Q: The target is an SH3 domain-containing protein from Streptomyces, possibly just one domain of it: MLSAKIRRSAAWGGVVATLTGAWVLGGAGTANAAGFHTANVQVNVRTGPSTSHRIIQVLPARSVVNIVCQTEGERVTGTYGTSAIWDKLSNNGFVSDTNVNTGSDGYIPGSPRCSGSPS

The starting nanobody, numbered sequentially like the target, is: QVQLVESGGGLVQPGGSLRLSCAASGFTLSNASVGWYRQAPGKQRELVARFLSNGIKIYADSVKGRFTISGDNAKNTVYLQMNSLKPEDTAVYYCNADVGPGRTKGGEYLYWGQGTQVTVSS

Predicted starting complex, target first:
Amino acid sequence: MLSAKIRRSAAWGGVVATLTGAWVLGGAGTANAAGFHTANVQVNVRTGPSTSHRIIQVLPARSVVNIVCQTEGERVTGTYGTSAIWDKLSNNGFVSDTNVNTGSDGYIPGSPRCSGSPS
Amino acid sequence: QVQLVESGGGLVQPGGSLRLSCAASGFTLSNASVGWYRQAPGKQRELVARFLSNGIKIYADSVKGRFTISGDNAKNTVYLQMNSLKPEDTAVYYCNADVGPGRTKGGEYLYWGQGTQVTVSS
Repeated sequence: MLSAKIRRSAAWGGVVATLTGAWVLGGAGTANAAGFHTANVQVNVRTGPSTSHRIIQVLPARSVVNIVCQTEGERVTGTYGTSAIWDKLSNNGFVSDTNVNTGSDGYIPGSPRCSGSPS
Repeated sequence: QVQLVESGGGLVQPGGSLRLSCAASGFTLSNASVGWYRQAPGKQRELVARFLSNGIKIYADSVKGRFTISGDNAKNTVYLQMNSLKPEDTAVYYCNADVGPGRTKGGEYLYWGQGTQVTVSS
């Protein structure tokens, strides 16, 4: 609260407006199918939840990603703060949650934790 | 209050092994994420391995299969077993503990040891 890091809320108010046709805006039991925007910087997609995992893709600023699960990893600093949360994407790559505008300071409500160890 | 003391570094030939130790005080090992970083001359510090607070272990791609991180709660100590060592593993190895919540303002919950030198040379 004293050092406010203002987060844009992309997962909230805009969710219905960003959905088209086949997507379902779910309740507590289902993940939202709409993606999240990444920060206004290039974002590395890695093989695991640390900066010492190989980069497999570099996303342009403000890319849209789908998060399948979230996991603890290396604490790093990015656009939206300092966090040990990493987001596993639908392509099985990992991005630091500090560069994804999820609207949440912690884990995304309703998003599962990743099971098992990242390989 | 948190203290981390590394030991076990030294000179070893390529293909050899070393075990690093990080003795922790001021927190309980099972309540923290504890890991090893390394920094070679002229290079950026990089994460080598981390024992996450939920019990999951992660490894840098460059050391996977050769290095193993483990913990001993009775001794409040984390180990890095380094096998099949290569000259590119030469670096100062630092222990790091993260006792922070999900998001933090910066690195205020990160603690570092003073480092132990590992040299892999024939």

A: Every structure and outcome here is computed, so effects on binding are a model's estimates and not measurements.

Q: The first trial is p.Leu29Phe, in the nanobody's CDR1. How does it fare?

A: It scores above the starting design and becomes the template, the best design so far. Neither leucine nor phenylalanine holds a steady contact with the target, and elsewhere the binder's Arg103 stops packing against the target's Ser83. The contacts don't explain the gain, though the larger ring may help support the loops from within.

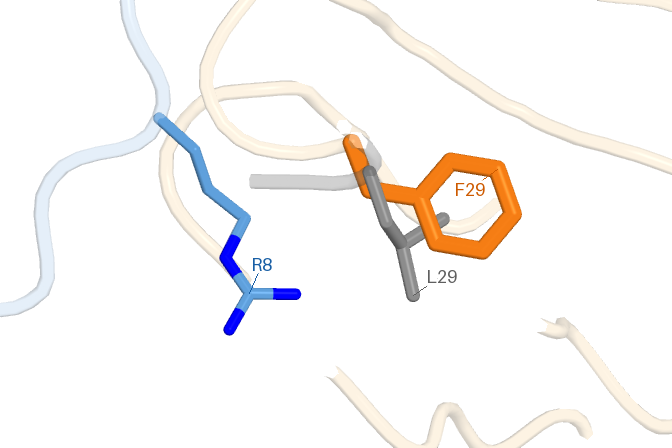
The p.Leu29Phe swap, with the old binder laid onto the new pose, shows the old side chain in gray, the new one in orange and the target's Arg8 in blue. Dashes in these pictures mark polar contacts in a single prediction; the text goes by what most predictions agree on, which may be fewer bonds.

Q: What does p.Arg103Tyr, in CDR3, do?

A: Predicted affinity decreases sharply, and the template stays. The binder's Arg103 forms a salt bridge with the target's Asp97, packs against its Tyr80 and Asp105, and hydrogen-bonds to the backbone of its Asp97, Val100 and Asp105. With tyrosine, the model cannot place the nanobody reliably. In this template, the ring apparently fails to make up for the arginine's lost interactions.

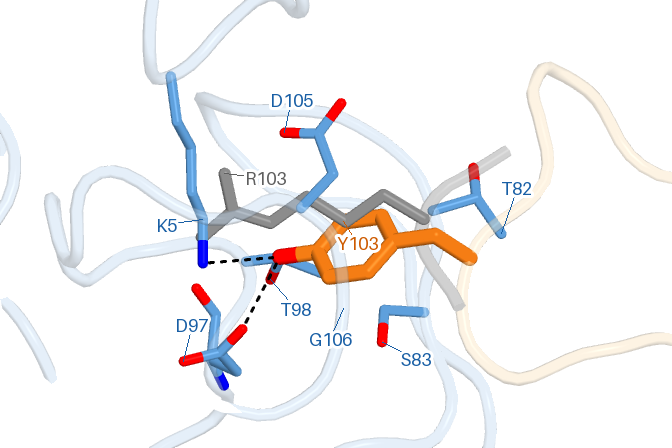
The p.Arg103Tyr swap is shown with the target's Lys5, Thr82, Ser83, Asp97, Thr98 and Asp105.

Q: And p.Ile58Tyr + p.Arg103Glu?

A: The pair comes out far behind in the prediction and is dropped. In the template, CDR2's Ile58 lies against the target's Pro49 and Pro118, a good nonpolar match, while Arg103 pairs with the target's Asp97. The variant has no dependable pose. Glutamate could be repelled by the target's aspartates, and tyrosine could crowd the prolines, but the two effects cannot be separated.

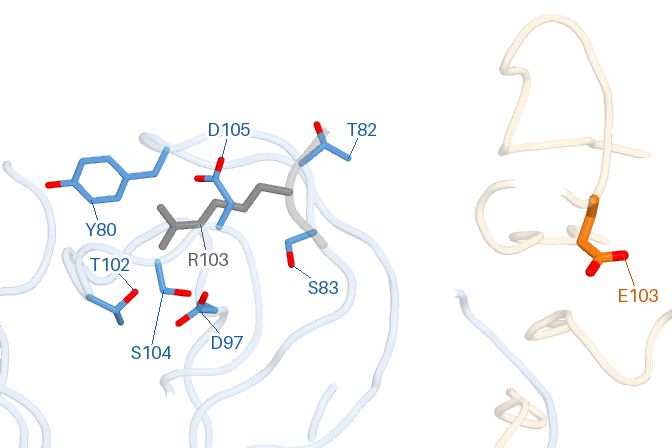
The p.Arg103Glu swap, with the variant laid onto the template's pose, is shown near the target's Tyr80, Asp97 and Asp105.

Q: How about p.Leu52Arg + p.Ile56Tyr, both in CDR2?

A: This scores far below the template, which is kept. The binder's Leu52 rests against the target's Glu72 and Gly73, and its Ile56 against the target's Ser117. With both replaced, the binding mode becomes uncertain. Arginine might seem a natural partner for the glutamate, but both new side chains are larger, and either could disturb a close fit.

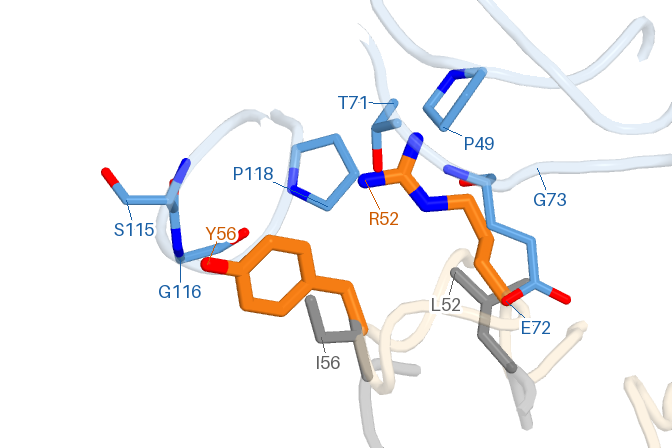
The swaps p.Leu52Arg + p.Ile56Tyr, with the variant laid onto the template's pose, appear with the target's Pro49, Glu72, Gly73, Gly116 and Pro118.

Q: What happens with p.Val99Tyr, in CDR3?

A: Predicted affinity decreases steeply, so valine stays. It has no lasting contact with the target, yet tyrosine leaves the model unsure where the nanobody sits. The cause may be indirect: the binder's neighbouring Asp98 forms a salt bridge with the target's Arg75, and a different side chain at 99 could shift that stretch of loop.

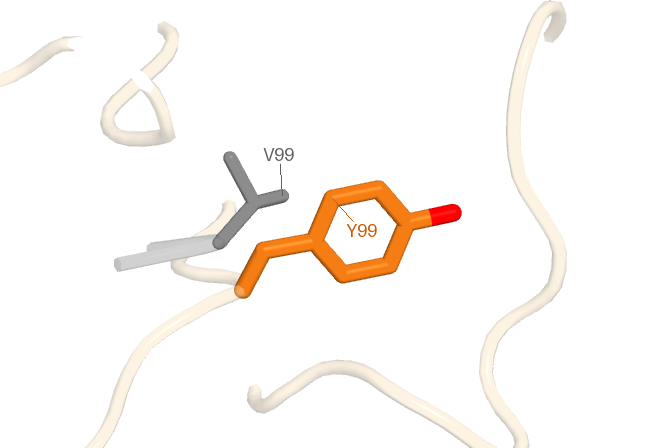
The p.Val99Tyr swap is shown, with no target residue close enough to be drawn.

Q: What comes of p.Phe29Leu + p.Leu110Ala?

A: It comes out far behind in the prediction, and the template is unchanged. The binder's Phe29 has no steady target contact, whereas Leu110, in CDR3, packs against the target's Arg75. The variant yields no trustworthy pose. Restoring Leu29 alone would just give the starting design, which does have a modelled interface, so the alanine probably adds to the loss. It may be too short to support the arginine's long side chain.

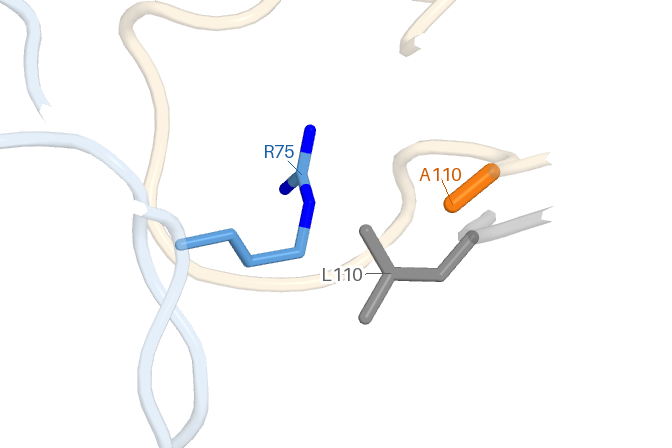
The p.Leu110Ala swap is shown beside the target's Arg75.

Q: How does p.Ser33Glu, in CDR1, compare?

A: It scores far below the template and is set aside. The binder's Ser33 only grazes the target's Glu72, and with glutamate the model settles on no clear arrangement. A longer, negatively charged side chain next to Glu72 would plausibly bring both crowding and repulsion.

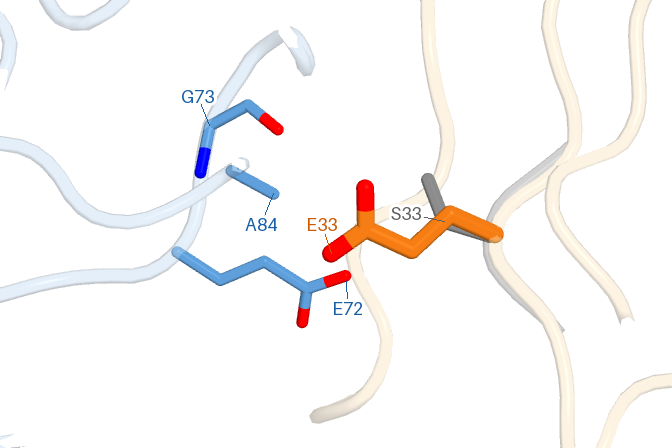
The p.Ser33Glu swap, with the variant laid onto the template's pose, is shown with the target's Glu72, Gly73 and Ala84.

Q: What about p.Leu52Asn by itself?

A: Predicted affinity decreases greatly, and leucine is retained. Its packing against the target's Glu72 and Gly73 gives way to an uncertain pose. Asparagine is close to leucine in size but polar, so added bulk is not the only way to upset this position. The site seems to favor leucine's nonpolar surface and shape.

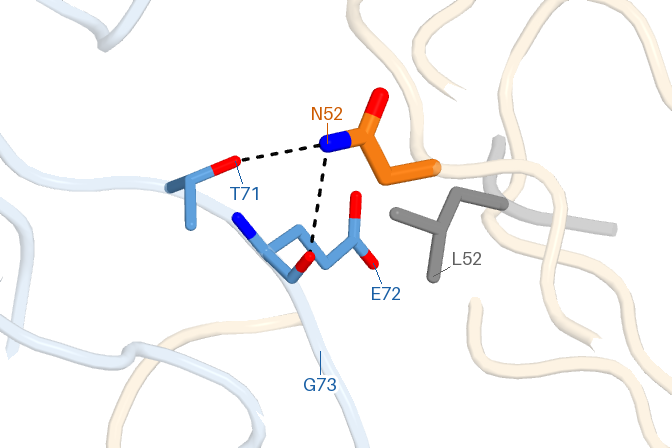
The p.Leu52Asn swap is shown with the target's Thr71, Glu72 and Gly73.

Q: And p.Leu52Tyr + p.Ile58Leu?

A: Together they score far below the template, so neither is kept. The original binder residues lie against the target's Glu72 and Gly73, and its Pro49 and Pro118, respectively, while the variant cannot be placed with confidence. Tyrosine may be too big at 52, and leucine branches differently from isoleucine, which could spoil the fit at 58. Either or both may be responsible.

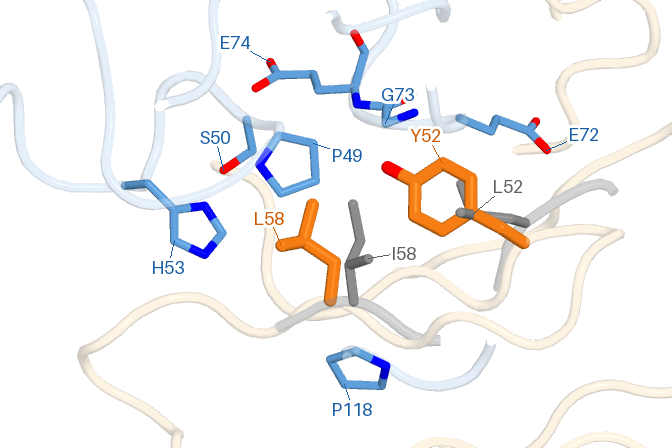
The swaps p.Leu52Tyr + p.Ile58Leu appear with the target's Pro49, His53, Glu72, Gly73 and Pro118.

Q: Where does p.Val99Leu land?

A: Far behind in the prediction, so the template stands. As with tyrosine here, a valine with no steady target contact is replaced and no reliable pose results. Contacts offer no explanation. Since even one extra carbon is unfavorable, valine's compact, beta-branched shape may matter to the conformation of CDR3.

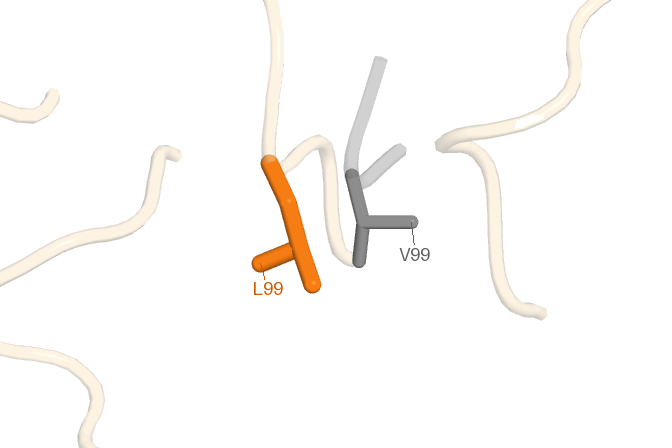
The p.Val99Leu swap is shown, with no target residue near enough to appear.

Q: What is the result of p.Ser30Ile + p.Asn54Gln?

A: Predicted affinity decreases by a wide margin, and both swaps are discarded. Ser30, in CDR1, makes no consistent contact, and Asn54, in CDR2, only brushes the target's Glu72. The variant's placement is uncertain, and such sparse contacts don't reveal why or which swap matters.

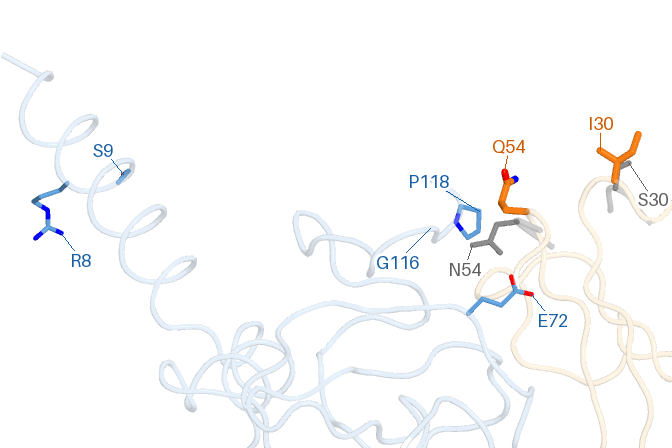
The swaps p.Ser30Ile + p.Asn54Gln are shown with the target's Arg8, Ser9, Glu72, Gly116 and Pro118.

Q: How does p.Gly106Asn, in CDR3, do?

A: It scores below the template and is not carried forward. Glycine and asparagine both make only glancing contact with the target's Thr82, so the contacts don't account for the decline. A change in the loop's preferred backbone shape is one possibility.

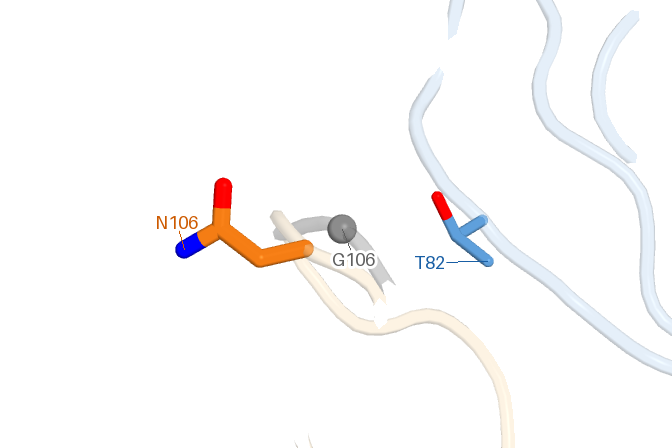
The p.Gly106Asn swap is shown beside the target's Thr82.

Q: What does p.Ser53Arg, in CDR2, do?

A: Predicted affinity increases, and this becomes the template. The binder's Ser53 hydrogen-bonds to the target's Glu72 through both backbone and side chain. Arginine keeps the backbone bond, packs along the glutamate and forms a salt bridge with it. Adding an opposite charge while preserving the backbone contact probably explains the gain.

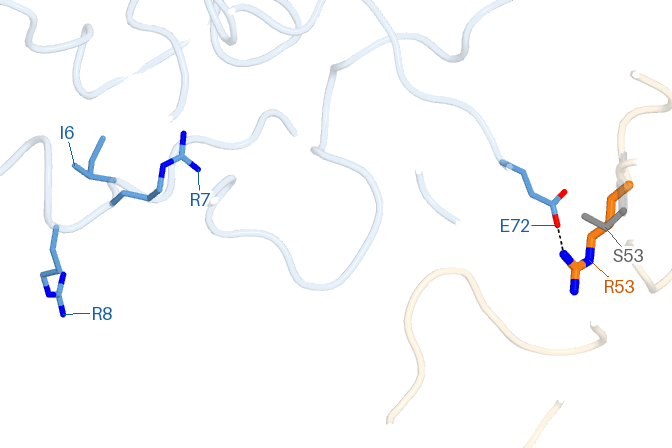
The p.Ser53Arg swap is shown with the target's Ile6, Arg7, Arg8 and Glu72.

Q: What about p.Arg103Tyr + p.Gly106Pro?

A: The pair comes out ahead in the prediction and is the new template. The binder's Arg103 has a salt bridge to the target's Asp97, packing against its Asp105, and hydrogen bonds to the backbone of its Tyr80 and Asp105. Tyrosine gives up the salt bridge but hydrogen-bonds to the target's Lys5 and Asp97, including the latter's backbone. Its ring nestles among the target's Gly81, Thr82, Ser83, Ile85, Thr98, Asp105 and Gly106. The binder's Pro106 only skims the target's Thr82, where glycine skims Arg75 too, and the framework's Asp61 loses a hydrogen bond to the target's Thr47.

The same tyrosine scores far below the earlier template, so context matters. Proline may stiffen CDR3 in a shape that seats the ring, but Arg53 is also present now, and no variant separates their roles.

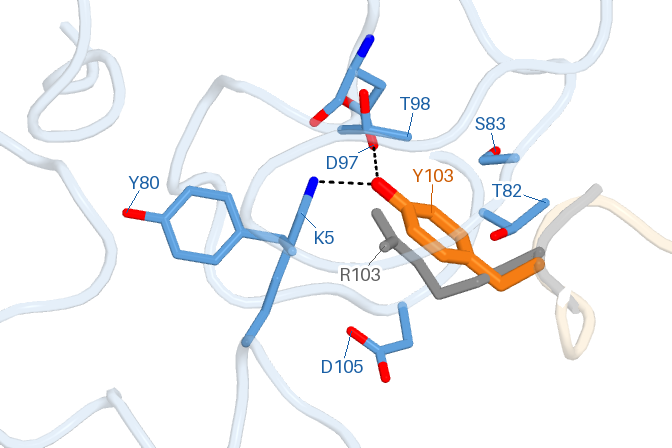
The p.Arg103Tyr swap is shown with the target's Lys5, Tyr80, Thr82, Ser83, Asp97, Thr98 and Asp105.

Q: And p.Tyr103Gly?

A: Predicted affinity decreases sharply, so tyrosine stays. Glycine loses all the ring's packing and the bonds to the target's Lys5 and Asp97, offering just a backbone hydrogen bond to its Arg75. The binder's Gly102 and Thr104 also lose their hydrogen bonds to that arginine, and its Ile58 comes away from the target's His53. In return, the binder's Asp61 regains its bond to the target's Thr47, and Thr104 packs against the target's Asp105, evidently too little to compensate. The tyrosine appears both to fill its site and to hold the surrounding loop in place.

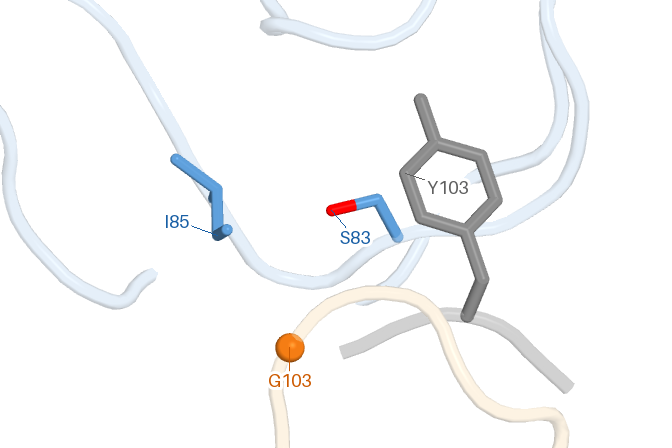
The p.Tyr103Gly swap, with the old binder laid onto the new pose, is shown with the target's Ser83 and Ile85.

Q: Which design is best overall?

A: The one with p.Leu29Phe + p.Ser53Arg + p.Arg103Tyr + p.Gly106Pro, which scores far above the start and has a confidently predicted interface. Its sequence is: QVQLVESGGGLVQPGGSLRLSCAASGFTFSNASVGWYRQAPGKQRELVARFLRNGIKIYADSVKGRFTISGDNAKNTVYLQMNSLKPEDTAVYYCNADVGPGYTKPGEYLYWGQGTQVTVSS

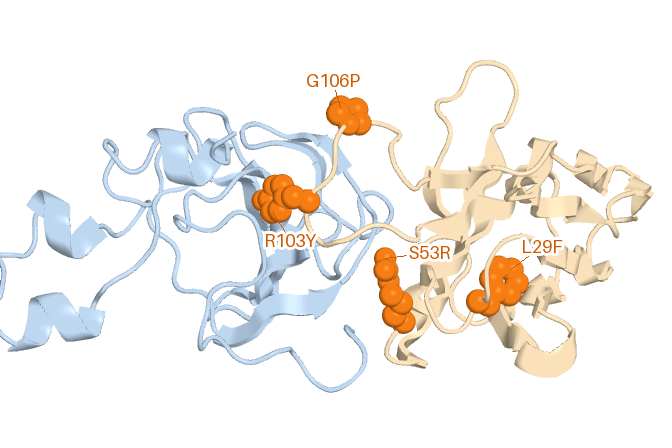
The whole final complex is shown with the target in pale blue, the binder in pale orange and the side chains that differ from the start as orange spheres.

Q: What does this target want from a binder?

A: The predictions favor a CDR3 that surrounds the target's Arg75, with Asp98 supplying the opposite charge, Leu110 nonpolar support, and Thr104 and the backbone of residues 100 to 102 hydrogen bonds. At binder position 103 they favor a large side chain that can both pack and bond to the target's Asp97. Tyrosine does best, but only as seen alongside Arg53 and Pro106.

In CDR2, they favor a positive charge at 53 facing the target's Glu72, leucine beside it at 52, and the existing isoleucines at 56 and 58 against the target's Ser117 and nearby prolines. The framework contributes too, though untested by swaps: Tyr37 and Leu47 meet the target's Glu74, and Asp61 pairs with its Arg54.

They disfavor an acidic side chain at binder position 33, asparagine at 52 or 106, glycine at 103, anything tried that enlarges Val99, and probably shortening Leu110. Phe29 and Val99 are both favored without steadily touching the target, so residues that may shape the loops deserve as much care as those making the contacts.